# Reading a minibinder's interface with an ACT protein

The surface that this binder covered, on an amino acid-binding ACT protein from Clostridia, consisted of an exposed strand edge, a helix beside it and a further patch of strands. The 72-residue minibinder paired one of its own strands with that edge and laid a helix against the target's.

Target sequence: MFVKQLSVFIENREGRLEQVTEVLKEQDINILSLSMADTTEYGMLRMIVSDPDKAKAALREKGFSAMLTDVLAVKLEDQVGELHKMTHILCSQGLNIEYMYALASANRRAMIVKASDGETAARAVTDGGLVLYSNEEMCW

Starting binder sequence: SNDLFFKGESKPMTKKELRKFVRRLARIFKRLLREKKVKSVTINIDEKGISVIHVVYPDGSVEELEPTDVDN

Predicted structure:
Amino acid sequence: MFVKQLSVFIENREGRLEQVTEVLKEQDINILSLSMADTTEYGMLRMIVSDPDKAKAALREKGFSAMLTDVLAVKLEDQVGELHKMTHILCSQGLNIEYMYALASANRRAMIVKASDGETAARAVTDGGLVLYSNEEMCW
Amino acid sequence: SNDLFFKGESKPMTKKELRKFVRRLARIFKRLLREKKVKSVTINIDEKGISVIHVVYPDGSVEELEPTDVDN
């Protein structure tokens, strides 16, 4: 039901992103998306990767602060209509969207969402007729 | 799963190519985060490189950019 998002705290410095990506490539881990927010002078790098457990272990071994977060990957077929529907469903349940970002690759489009109560959010969006990707479906 | 996007089927990058690619990612993040007053930037990657870039604005709206839209 959930996708494992890899989060890595990096200083917003040249070279740190390169170090992270080198570690992942040495472990033969594919990166599908990278997201960074403007509110951090010392960024939280959020990634969807092919092997999040392995990635976390490898990065921690190199001294990075890395963690896995359960997020929803909501399939978007009708981008505008389904985004509005998703937002409406979550708000009507009293759920807060902590953050969201889009994943788009070849033939797959999803909205990655971290909600205040992930279990309730997952049930609500599926009951509302939206489809969630599983971790296994994220092109491993 | 039948919808695999980025799974080691492409030729591996050399170390020099990886370094160049990562520097491009860093430049895109810097430009968009600093210059466009955005809440977040997401770079999506497939077997051909950067596929699309998404920008979330402070009002929650999302814009989709092509890699060429950020290369001046």

All structures and binding outcomes here were computed, and none was measured. Each variant was built from and compared with the reference, the best design up to that point.

## 1. Binder position 45

The first variant put leucine in place of Ile45, a strand residue that packed against target Leu34 and shared a backbone hydrogen bond with Leu32. Its predicted engagement with the target intensified, and it became the reference.

Leucine kept both contacts and also reached target Ile31. Moving the side chain's branch farther from the backbone probably suited this hydrophobic patch.

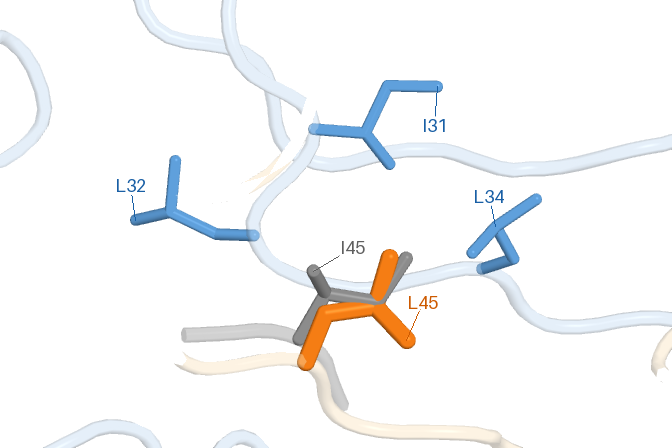
Leucine (new side chain, orange) in place of Ile45 (old side chain, gray), with target Ile31, Leu32 and Leu34 in blue. Throughout, dashed lines are the polar contacts of just the one model drawn; only those that persist from model to model count as bonds in the text.

## 2. Binder position 33

Proline went in place of Leu33, which lay against target Met36 from the binder's second helix. Following this substitution, the complex showed impaired predicted binding.

Proline made no lasting contact, and the binder sat differently. Lacking the amide hydrogen that helices use for bonding, it may have distorted this turn.

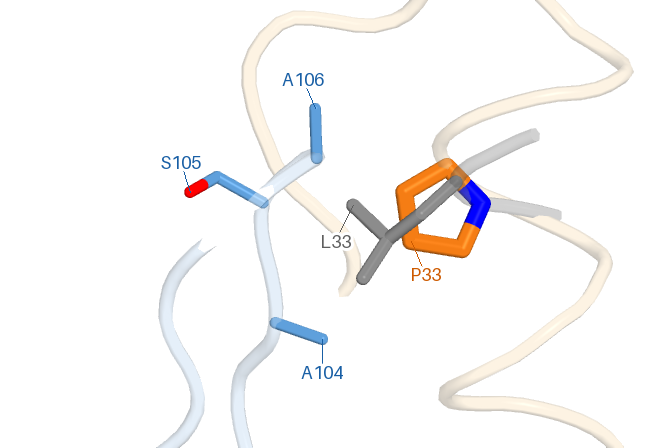
Proline in place of Leu33, with the old binder overlaid on the new pose near target Ala104, Ser105 and Ala106.

## 3. Binder position 50

Phenylalanine was tried in place of Ile50, a loop residue with no consistent target contact. The effect was to lower predicted affinity.

The ring did not engage the target either. Elsewhere, binder Phe6 met target Ile31, and binder Arg23 lost its salt bridge to target Glu18, but the contacts offered no clear explanation.

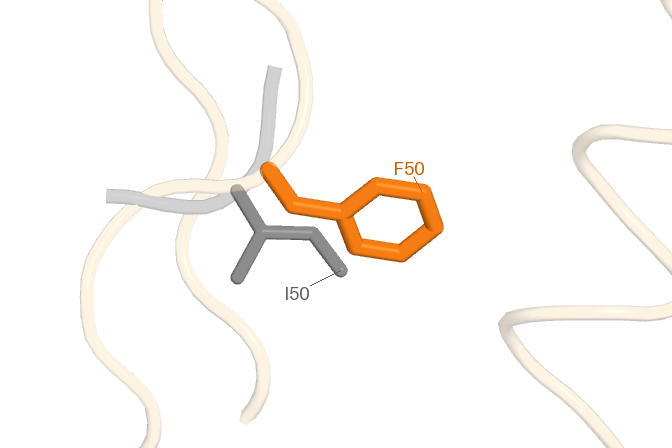
Phenylalanine in place of Ile50, with no target residue near enough to show.

## 4. Binder position 41

This variant had serine in place of Val41, whose backbone hydrogen-bonded to target Ser35 and Met36. Built into the reference, the substitution greatly loosened predicted binding.

The binder could no longer be placed reliably. Serine has the same backbone groups, so the likely loss was valine's preference for strands and its hydrophobic bulk, which may have held those groups in position.

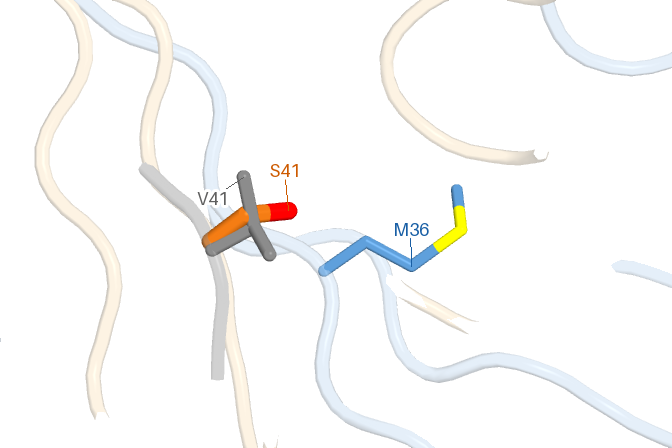
Serine in place of Val41, beside target Met36.

## 5. Binder positions 39 and 54

Glutamate in place of Lys39 came with alanine in place of His54. The lysine had grazed target Ala37 and Asp38, while the histidine had rested on Ala102. Predicted binding went up, and both substitutions entered the reference.

Glutamate only brushed target Ala37, alanine still met Ala102, and binder Ser40 gained a hydrogen bond to the backbone of target Met100. A smaller side chain or an altered charge may have let the strands settle better, but neither substitution was tested alone.

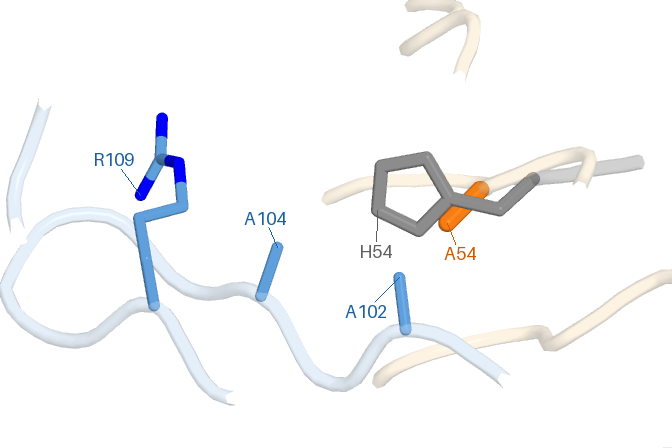
Alanine in place of His54, with target Ala102, Ala104 and Arg109.

## 6. Binder position 18

Histidine went in place of Leu18, a helix residue lying against target Glu22 and Lys25. The variant's modelled engagement strengthened, making it the new reference.

Histidine still touched target Glu22, and it both packed against and hydrogen-bonded to Thr21. This part of the target helix is polar, so it plausibly favored a ring able to form hydrogen bonds over a plain hydrocarbon.

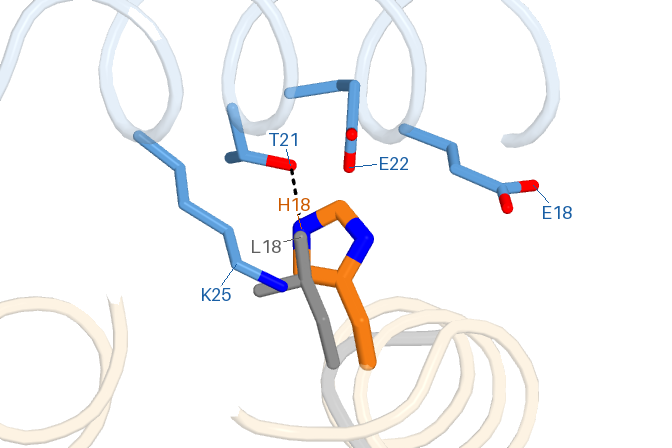
Histidine in place of Leu18, with target Glu18, Thr21, Glu22 and Lys25.

## 7. Binder positions 18 and 30

Phenylalanine in place of His18 was paired with histidine in place of Lys30. Of the old residues, only His18 had engaged the target, at Thr21 and Glu22. After these substitutions, the complex showed weaker computed binding.

Phenylalanine covered target Thr21, Glu22 and Lys25 but could not supply the hydrogen bond, and binder His30 found no regular partner. The missing bond was a reasonable suspect, although the second substitution could have contributed.

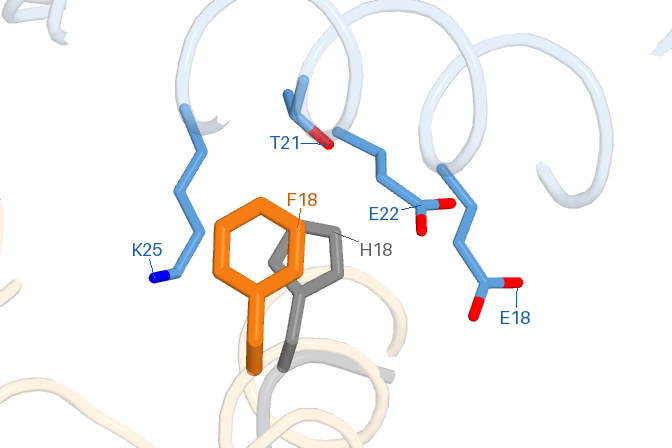
Phenylalanine in place of His18, with target Thr21, Glu22 and Lys25.

## 8. Binder position 9

Leucine went in place of Glu9, in the first helix, where it had no stable hold on the target. This left predicted affinity about unchanged, and the substitution was not kept.

The new residue formed a backbone hydrogen bond with target Ile31, and neighboring binder residues rearranged their packing. Added contacts evidently did not guarantee a better design.

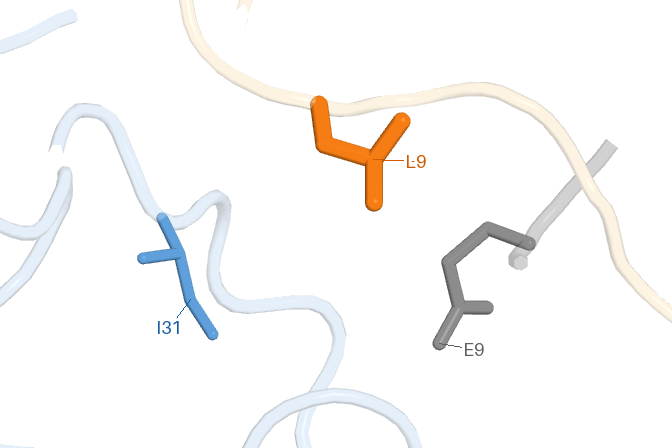
Leucine in place of Glu9, with the old binder overlaid on the new pose beside target Ile31.

## 9. Binder positions 2 and 18

This variant combined aspartate in place of Asn2, a loop residue without a regular target partner, and leucine in place of His18, which touched target Thr21 and Glu22. Introduced into the reference, the pair loosened predicted binding.

Aspartate merely skimmed target Trp140, while leucine retained Glu22 but lost Thr21. Aspartate's share was unknown, but the result agreed with variant 6 in suggesting that histidine's hydrogen bond mattered.

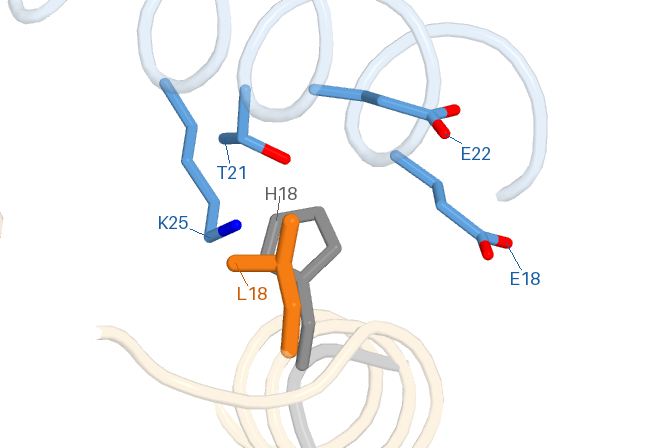
Leucine in place of His18, with target Thr21, Glu22 and Lys25.

## 10. Binder position 29

Leucine was tried in place of Phe29, whose ring reached from the second helix across target Leu34, Ser35 and Met36. Computed binding fell relative to the reference.

Leucine touched only target Met36, and binder Leu45 lost its packing against target Leu34. Hydrophobicity alone seemed insufficient where a broad ring had spanned the strand.

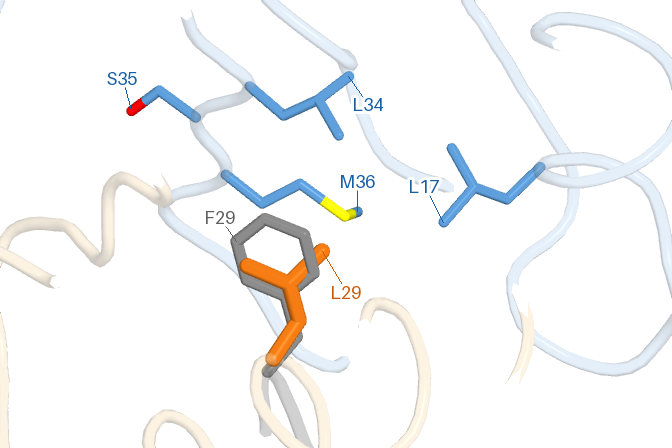
Leucine in place of Phe29, with target Leu17, Leu34, Ser35 and Met36.

## 11. Binder positions 6 and 64

Leucine in place of Phe6 accompanied proline in place of Glu64. The phenylalanine had leaned on target Asn30, and the glutamate had formed a salt bridge with Arg109. This variant's predicted engagement faded.

Leucine made a backbone hydrogen bond to target Asn30, while proline had no persistent contact. Losing the charge pair and putting proline in a strand were both plausible costs, inseparable here from the loss of the aromatic ring.

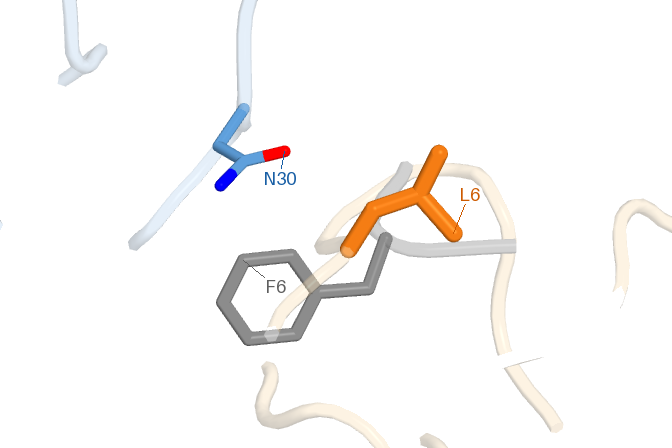
Leucine in place of Phe6, beside target Asn30.

## 12. Binder position 56

Tryptophan went in place of Val56, a second-strand residue nestled among target Met100, Tyr101, Ala102 and Met111. Following the substitution, modelled binding was severely impaired.

Tryptophan reached target Leu83 but lost Tyr101 and Ala102. The binder shifted, and its Ser40 no longer bonded to target Met100, suggesting that the ring was too large for the space.

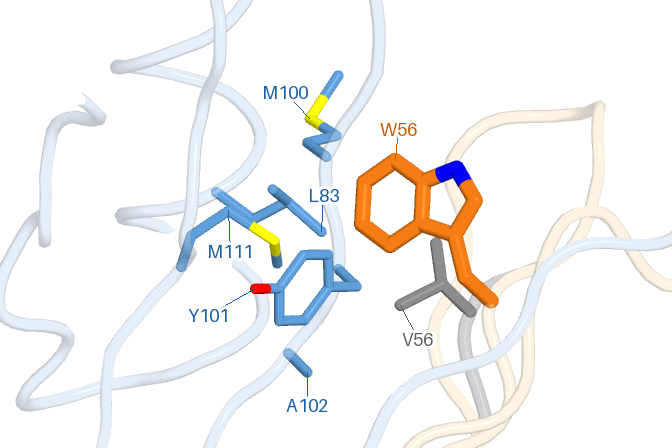
Tryptophan in place of Val56, among target Leu83, Met100, Tyr101, Ala102 and Met111.

## 13. Binder position 62

Serine was put in place of Val62, which touched target Ala102 from the third strand. That lowered the binder's predicted affinity.

Serine made no sustained contact, and binder Val56 lost touch with target Ala102 and Met111. Valine had probably supported a hydrophobic cluster that a small polar side chain could not maintain.

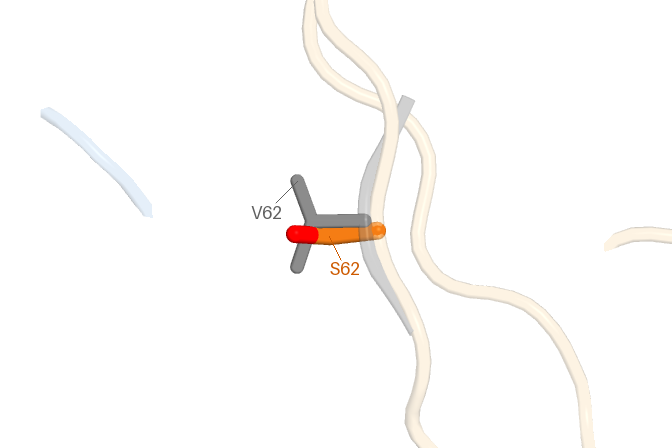
Serine in place of Val62, with the old binder overlaid on the new pose and no target residue close enough to show.

## 14. Binder position 44

This variant had tryptophan in place of Asn44, a first-strand residue that lay against target Leu103 and Ala104 and hydrogen-bonded to the latter's backbone. Added to the reference, it sharply loosened predicted binding.

Tryptophan packed against target Leu32, Ser33 and Leu103 without that bond. Bulk was apparently a poor exchange for a compact, well-placed amide.

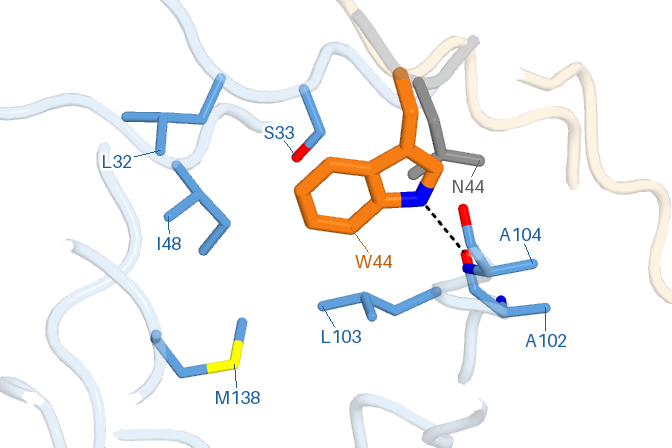
Tryptophan in place of Asn44, with target residues including Leu32, Ser33, Leu103 and Ala104.

## 15. Binder positions 40 and 45

Threonine in place of Ser40 came with glutamate in place of Leu45. The serine had bonded to the backbone of target Met100, while the leucine had paired with Leu32 and packed against Ile31 and Leu34. Predicted binding dropped far below that of the reference.

No dependable arrangement of the complex emerged. A charge on the hydrophobic patch was the likelier cause, though threonine's part could not be excluded.

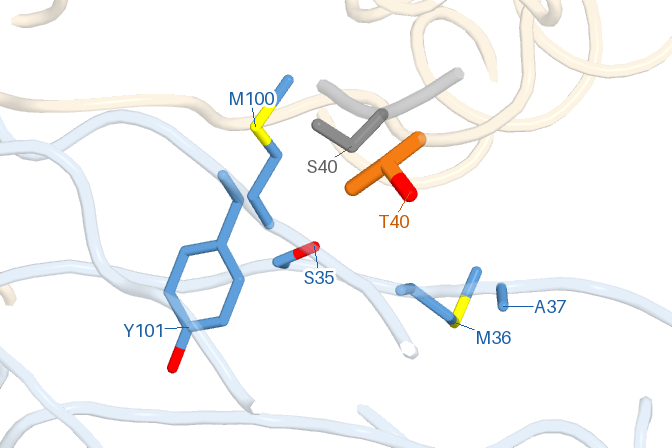
Threonine in place of Ser40, with target Ser35, Met36, Ala37, Met100 and Tyr101.

## 16. Binder positions 33 and 44

Methionine in place of Leu33 joined tryptophan in place of Asn44. The leucine had touched target Met36 and Ala37, and the asparagine Leu103 and Ala104. The variant's computed engagement weakened greatly.

Methionine extended to target Asp38. Tryptophan touched target Ser33, Leu103, Ala104 and Ser105, again without the hydrogen bond. Given variant 14, tryptophan probably sufficed to explain the decline, leaving methionine's effect unknown.

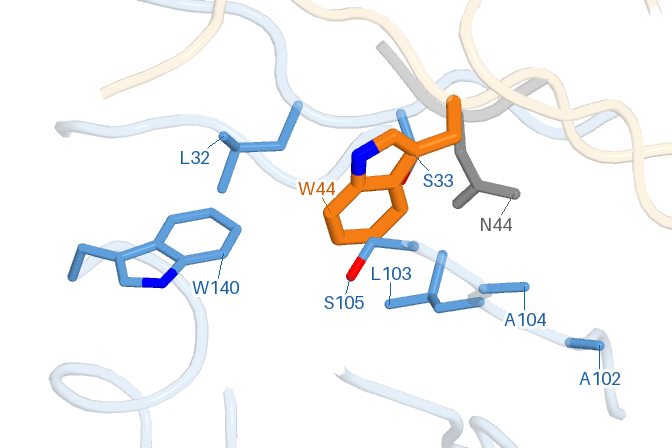
Tryptophan in place of Asn44, with target residues including Ser33, Leu103, Ala104 and Ser105.

## 17. Binder position 62

Isoleucine went in place of Val62, which rested on target Ala102. Afterward, the complex showed essentially unchanged predicted binding, so the reference kept valine.

Isoleucine held target Ala102 and added Leu83 and Met111. Set beside the serine variant, this suggested that hydrophobic character mattered more here than extra reach.

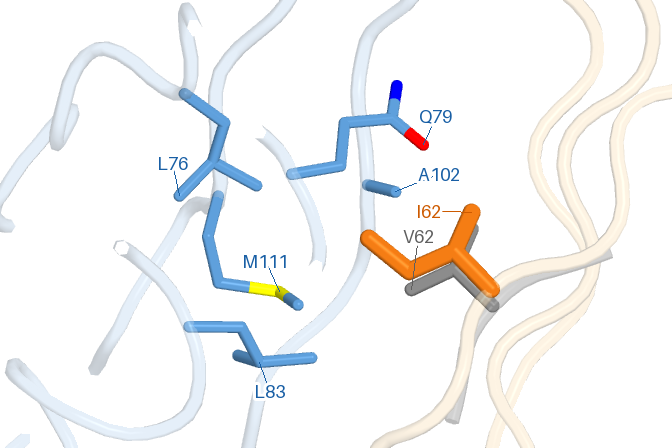
Isoleucine in place of Val62, with target residues including Leu83, Ala102 and Met111.

## 18. Binder position 54

Methionine was tried in place of Ala54, which touched target Ala102 from the second strand. Predicted binding stayed roughly level with the reference, and alanine remained.

Methionine stretched along target Ala102, Leu103 and Ala104. Its flexibility probably let it fit, though the wider packing brought no clear advantage.

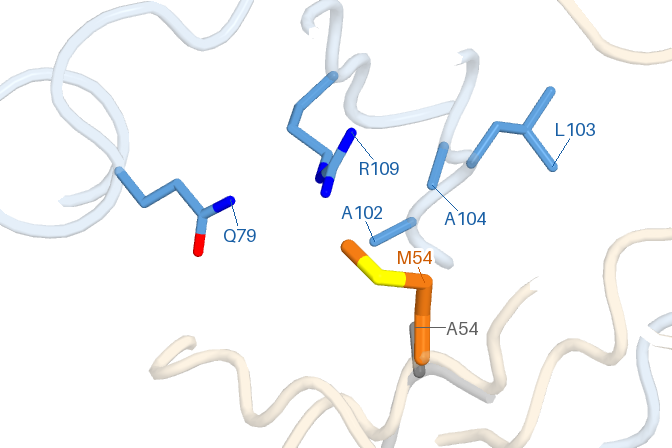
Methionine in place of Ala54, with target residues including Ala102, Leu103 and Ala104.

## What the predictions favored

The best design was variant 6, whose predicted binding far exceeded that of the start. It carried histidine in place of Leu18, glutamate in place of Lys39, leucine in place of Ile45 and alanine in place of His54, and its interface was modelled with confidence.

Final binder sequence: SNDLFFKGESKPMTKKEHRKFVRRLARIFKRLLREKKVESVTINLDEKGISVIAVVYPDGSVEELEPTDVDN

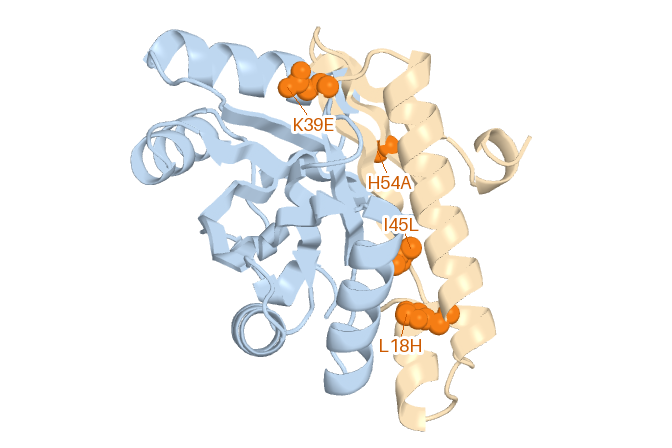
The whole final complex, with the target pale blue, the binder pale orange and the side chains that differ from the start as orange spheres.

At the center of the interface, binder residues 41 to 45 paired with the target strand from Leu32 to Met36. Along this binder strand, the predictions favored strand-forming valine at 41, compact, hydrogen-bonding asparagine at 44 and hydrophobic leucine at 45. On the binder's second helix, they favored histidine at 18 to bond with target Thr21, and a broad aromatic ring at 29 to cover the target strand.

Against the patch around target Ala102, modest hydrophobic side chains suited binder positions 56 and 62, while 54 accepted alanine or methionine. The salt bridge from binder Glu64 to target Arg109 seemed worth keeping, though it was never tested alone.

The predictions weighed against tryptophan at binder positions 44 and 56, serine at 41 and 62, phenylalanine at 50 and proline at 33. Less certainly, they also disfavored proline at 64 and a negative charge at 45. Overall, they favored side chains matched to the local space and polarity over those that simply touched more of the target.